The starting design is a 71-residue minibinder that lays its second and third helices against the helices of its target, the exodeoxyribonuclease 7 small subunit from Bacteroidota.

Target: MTLKISYEEAFNELQSIVEEIENGEISVDALSEKVKRAAMLIKICKTKLSTTEEDVNKILKELENYTPDAEPAEE

Starting design: SMTVKEQFKESLKAMRDYGGNENVDIAADGLAKALHYVENTDDEDSPLYQIIARNGTAAIRLYNIVVKEEQ

Here is the predicted structure of the unmutated complex.
Amino acid sequence: MTLKISYEEAFNELQSIVEEIENGEISVDALSEKVKRAAMLIKICKTKLSTTEEDVNKILKELENYTPDAEPAEE
Amino acid sequence: SMTVKEQFKESLKAMRDYGGNENVDIAADGLAKALHYVENTDDEDSPLYQIIARNGTAAIRLYNIVVKEEQ
Repeated sequence: MTLKISYEEAFNELQSIVEEIENGEISVDALSEKVKRAAMLIKICKTKLSTTEEDVNKILKELENYTPDAEPAEE
Repeated sequence: SMTVKEQFKESLKAMRDYGGNENVDIAADGLAKALHYVENTDDEDSPLYQIIARNGTAAIRLYNIVVKEEQ
């Protein structure tokens, strides 16, 4: 099986790319590739969000592991 | 003032009207998906709502980048 990125990984990379472009940190030569990569990451995030409610719950649990104080659940 | 739903609707119209750019079309599809969810979700404080709103916002930011670069 090929490497498969999670929702969290895809979104974090998307945010990083957008921030780099907005801050002027990307060369003109690299810009087209980064925009194309960002669009692909939007597509990946969209695909992961368009699945069943159960898959959406997986995304929420991934984010819980990343945000230590955001969890009001029974634990 | 302008809500997330209103901002997404306006941006989606702009993206659909832009034409001629594959990356803008992809951003529009992502934003349309996010808009559909926020229209059907009334709890703006929920983690799901916030995740989806962040996706929509990222699509808008990409669109703005493309527009700026093509001017």

On binder helix 3, A58, L62 and I65 cover a nonpolar target surface that includes L14, V18, I21, V35 and I42, while the binder's R61 pairs with target E22. Helix 2 runs along the target from V35 to S50. All structures and binding effects here are computed estimates that experiments would have to confirm. Each step mutates the running best binder, initially the starting design.

Problem: Will A59D let the binder engage the target more strongly?

Solution: No, far less strongly, the prediction says. A59 on helix 3 only grazes target I42, and with aspartate there is no reliable bound arrangement. A charge is probably hard to accommodate in this close, nonpolar space.

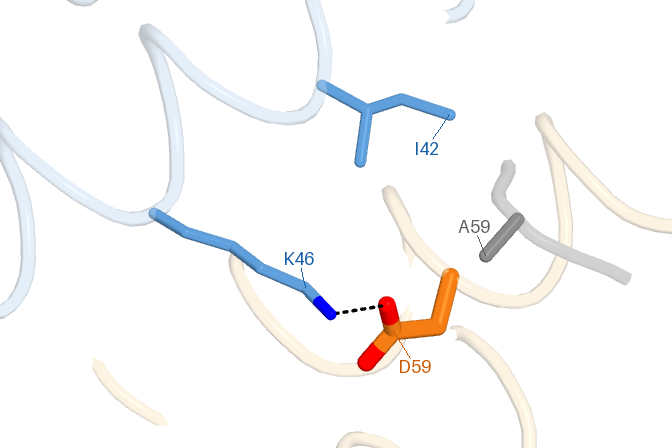
A59D beside target I42 and K46, with the old side chain gray, the new one orange and target residues blue. Only one of the repeated predictions is pictured each time, with dashes for its possible hydrogen bonds; the text follows the consensus of the predictions, so the two can differ.

Problem: If the R61Y variant were built, would it beat the running best?

Solution: Probably not; it is predicted to fall far short. R61 hydrogen-bonds to target Q15, lies against V18 and forms a salt bridge with E22. The tyrosine variant cannot be placed with confidence, plausibly because a rigid, neutral ring cannot replace a flexible chain with a charged tip.

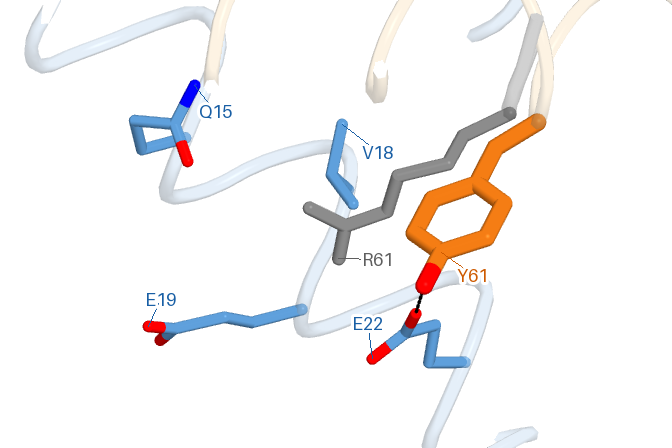
R61Y with target Q15, V18, E19 and E22.

Problem: Is N23L deleterious to binding?

Solution: Yes, it is predicted to be. N23 on helix 2 rests against target V35 and A39, whereas leucine touches K36 instead. Binder N55 also loses target L49. The small polar side chain may simply fit this spot better.

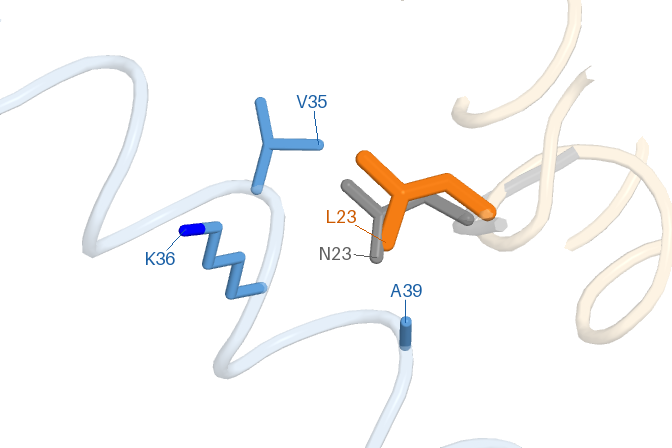
N23L with target V35, K36 and A39.

Problem: Is I65K bad news for binding?

Solution: Yes, predicted binding suffers greatly. I65 on helix 3 nestles against target V18, I21 and E22, and the lysine variant finds no convincing placement. Although the glutamate offers an opposite charge, the valine and isoleucine likely require a nonpolar partner.

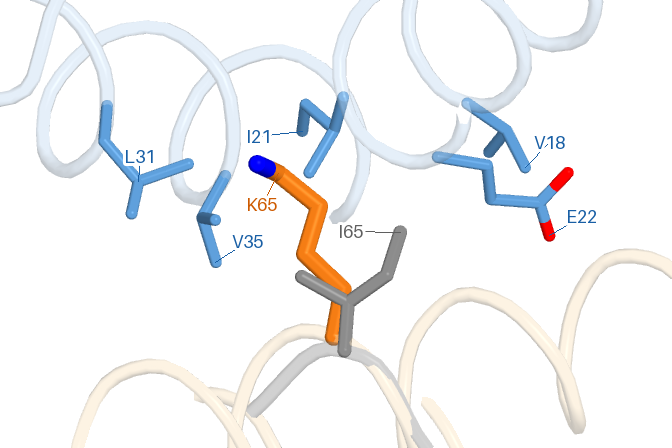
I65K, laid onto the earlier design's pose, with target V18, I21, E22, L31 and V35.

Problem: Does I26E do anything to binding at all?

Solution: Not really; it is computed to be neutral, and I26 stays. Either side chain at this helix 2 position meets target A39 and K43, and the nearby lysine may make glutamate tolerable. Binder N55 loses target L49 here too, without apparent cost.

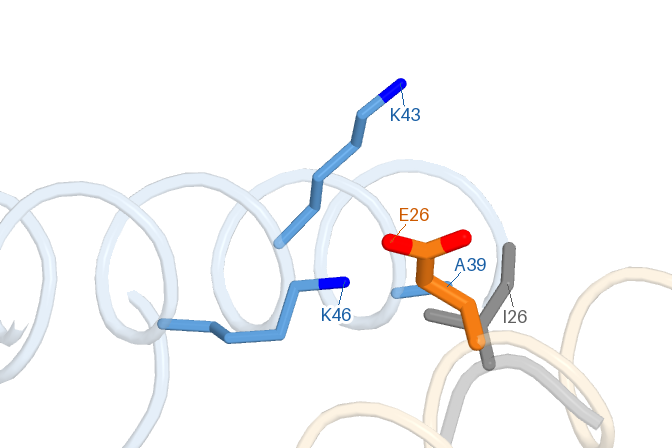
I26E with target A39, K43 and K46.

Problem: Is the binder worse after R61N than the running best?

Solution: Yes, it is expected to bind far worse. Arginine's contacts with target Q15, V18 and E22 give way to an uncertain placement. Asparagine is polar, but it has no charge and is probably too short to span those partners.

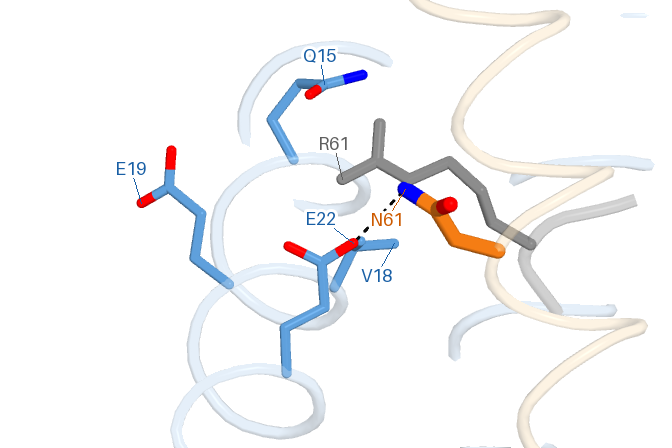
R61N with target Q15, V18, E19 and E22.

Problem: Will A59V let the binder engage the target more strongly?

Solution: No, modelled binding is much weaker. Alanine just brushes target I42, and valine leaves the complex without a dependable arrangement. Since a nonpolar replacement fails as aspartate does, limited room is the likelier shared explanation.

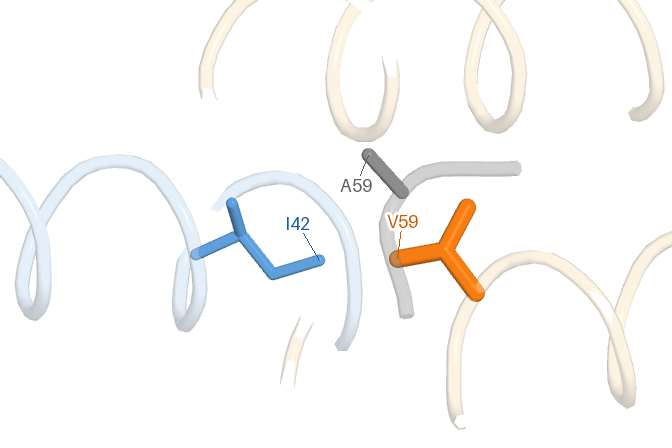
A59V with target I42.

Problem: If the Y37I variant were built, would it beat the running best?

Solution: Most likely yes, by the prediction, and it becomes the running best. Y37 on helix 2 only skims target L49 and S50, while isoleucine settles against L49. Binder I26 also gains target I42. A compact aliphatic side chain seems to match the target's leucine better than the ring does.

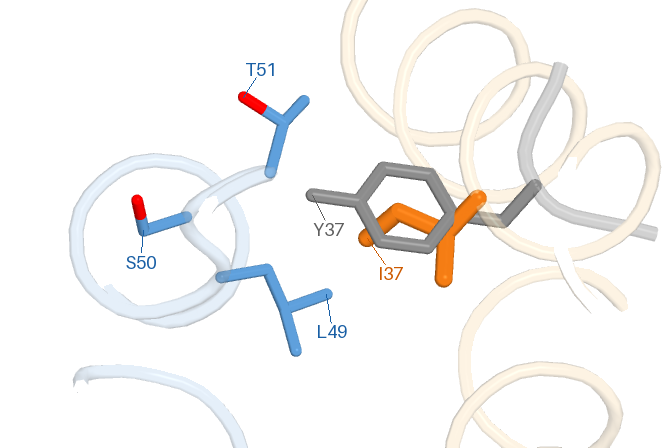
Y37I with target L49, S50 and T51.

Problem: With Y37I in place, is I65K deleterious to binding?

Solution: Yes, the computed loss is again large. Isoleucine still meets target V18, I21 and E22, and lysine again yields no trustworthy complex. The gain on helix 2 apparently cannot offset a charge in this patch.

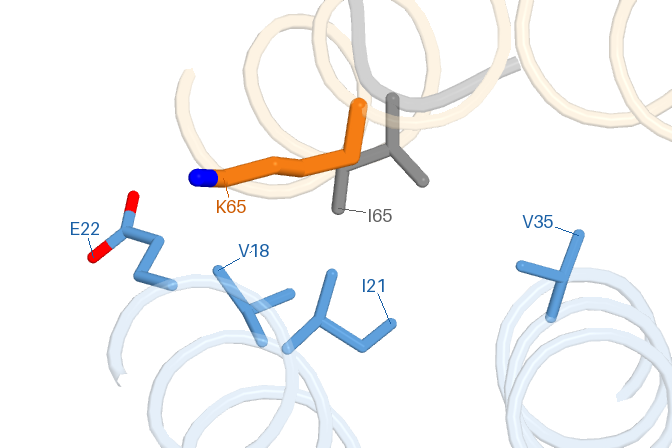
I65K with target V18, I21, E22 and V35.

Problem: Is D45L bad news for binding?

Solution: Yes, binding is predicted to suffer badly. Position 45 lies in a binder loop, where neither aspartate nor leucine keeps hold of the target. The contacts do not explain this result.

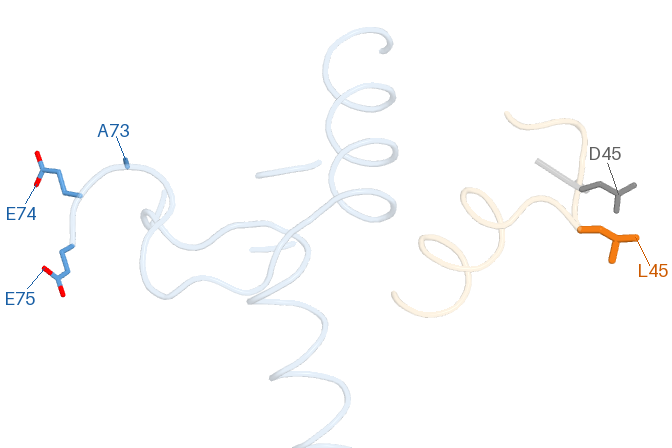
D45L with target A73, E74 and E75.

Problem: Does R61H do anything to binding at all?

Solution: Yes, it sharply weakens predicted binding. Histidine still lies against target V18 and E22, but a hydrogen bond replaces the salt bridge to E22, and binder I65 loses both of those target residues. The shorter, mostly neutral side chain may loosen this end of helix 3.

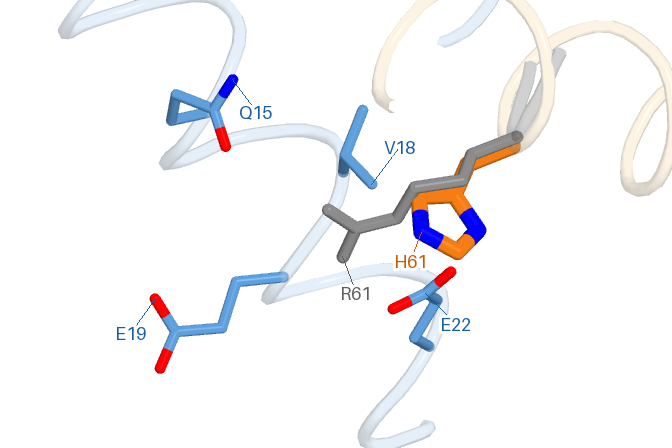
R61H with target Q15, V18, E19 and E22.

Problem: Is the binder worse after Q50R than the running best?

Solution: No, it is expected to bind about the same, and Q50 stays. Neither side chain at this helix 3 position makes lasting contact with the target, which may explain the tolerance. Binder I26 loses target I42 with no evident penalty.

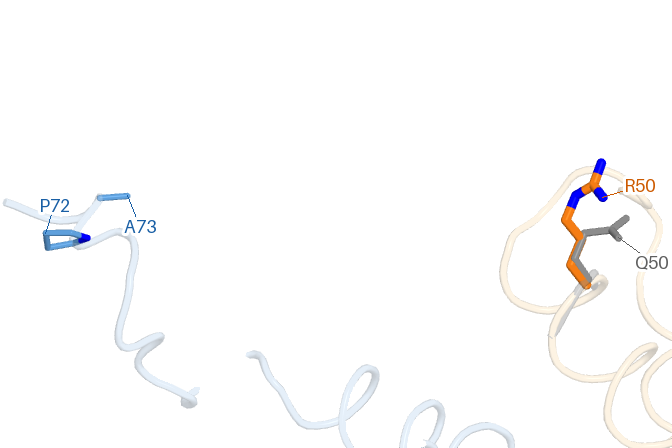
Q50R with target P72 and A73.

Problem: Will N55L let the binder engage the target more strongly?

Solution: No, far less strongly in the prediction. In the running best, N55 on helix 3 hydrogen-bonds to target Y7 and leans on F11. Leucine instead meets target V18 and A38, with the binder sitting differently. The asparagine's directional bond may help hold the helices in register.

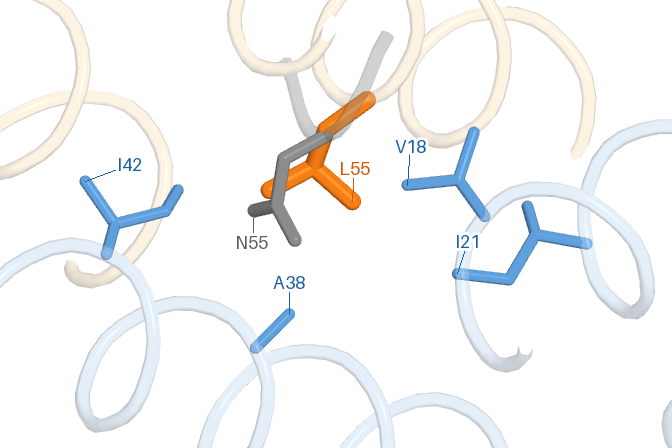
N55L, with the old binder laid onto the new pose, beside target V18, I21, A38 and I42.

Problem: If the D45H variant were built, would it beat the running best?

Solution: Probably not; they are predicted to be even, so D45 stays. Neither loop residue touches the target consistently. Histidine also removes the negative charge, so charge loss alone is unlikely to explain the leucine result.

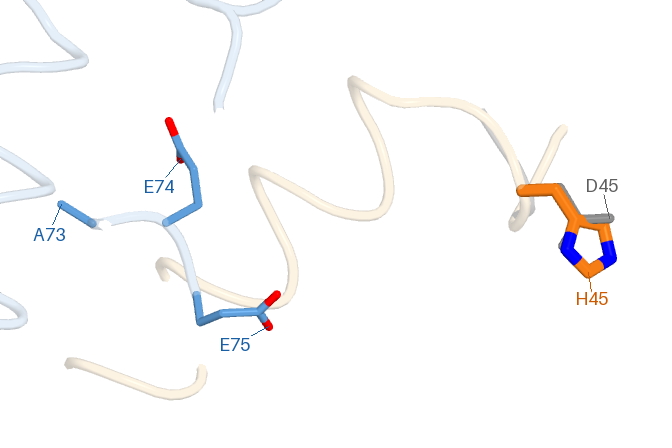
D45H with target A73, E74 and E75.

Problem: Is N23Y deleterious to binding?

Solution: Yes, computed binding falls. Tyrosine keeps asparagine's contacts with target V35 and A39 and adds K36. Both it and leucine reach that lysine and fare worse, suggesting that larger, more hydrophobic side chains suit this spot poorly.

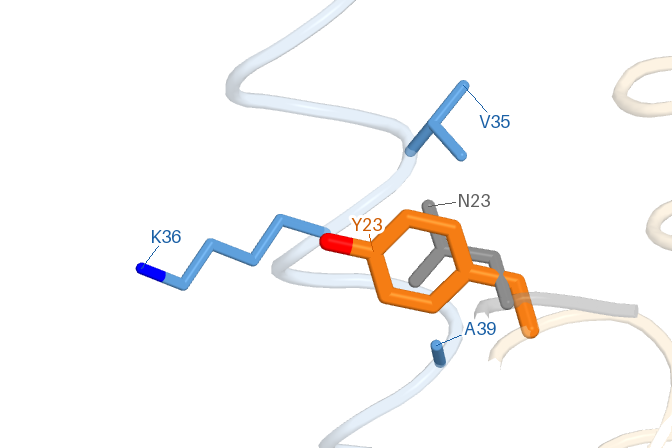
N23Y with target V35, K36 and A39.

Problem: Is R61M bad news for binding?

Solution: Yes, modelled binding drops steeply. Methionine still rests on target V18 and E22 but cannot form the salt bridge, and binder I65 loses target E22. Tyrosine, asparagine, histidine and methionine all fall far short, which points to a need for arginine's combination of reach and charge.

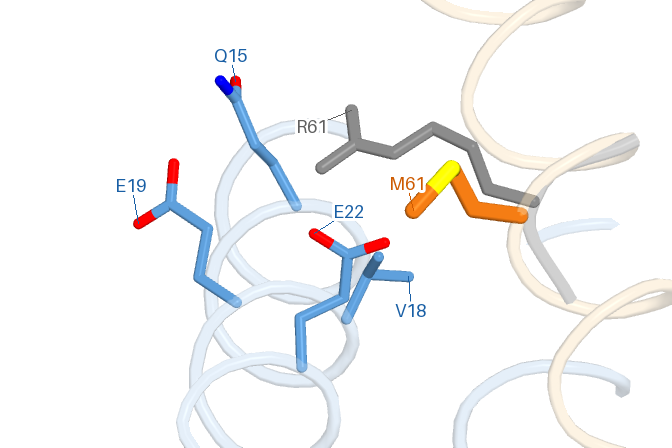
R61M with target Q15, V18, E19 and E22.

Problem: Does I52A do anything to binding at all?

Solution: Yes, it strengthens predicted binding and is carried forward. Like isoleucine, alanine on helix 3 touches target L49. Binder I37 now reaches target E53, binder I51 reaches target L49, and binder R54 hydrogen-bonds to target Y7, though binder I26 loses target I42. Trimming the side chain may let its neighbours settle closer.

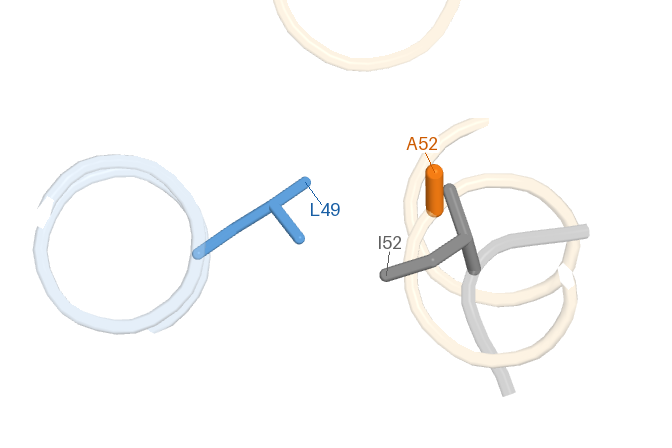
I52A with target L49.

The best design overall is Y37I/I52A, predicted to bind far better than the start, with a confidently modelled interface.

Final design: SMTVKEQFKESLKAMRDYGGNENVDIAADGLAKALHIVENTDDEDSPLYQIAARNGTAAIRLYNIVVKEEQ

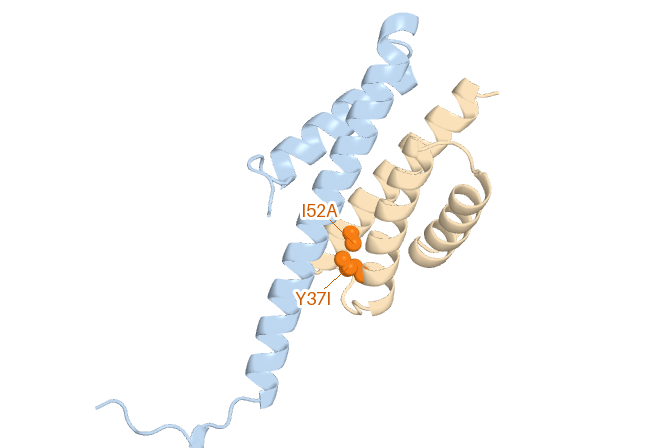
The whole final complex, with the target pale blue, the binder pale orange and the Y37I/I52A side chains as orange spheres.

The predictions favor a binder whose helix 3 covers the target's nonpolar surface: A58 on target L14, L62 on target V35, A38, A39 and I42, and I65 on target V18 and I21. Of these, only position 65 is varied, and lysine there is strongly disfavored. Specific polar partners flank this patch, notably arginine at 61 for target E22 and asparagine at 55 for target Y7. In the final design, binder R54 and K33 also form salt bridges with target E8 and E53, respectively.

Around target L49, the predictions favor compact nonpolar binder residues, isoleucine at 37 and alanine at 52. They also favor keeping alanine at 59 and asparagine at 23, while I26E, Q50R and D45H make little difference. The changes to avoid in the binder are added bulk at 23 or 59, loss of the long positive side chain at 61, lysine at 65, and leucine at 55 or at loop position 45.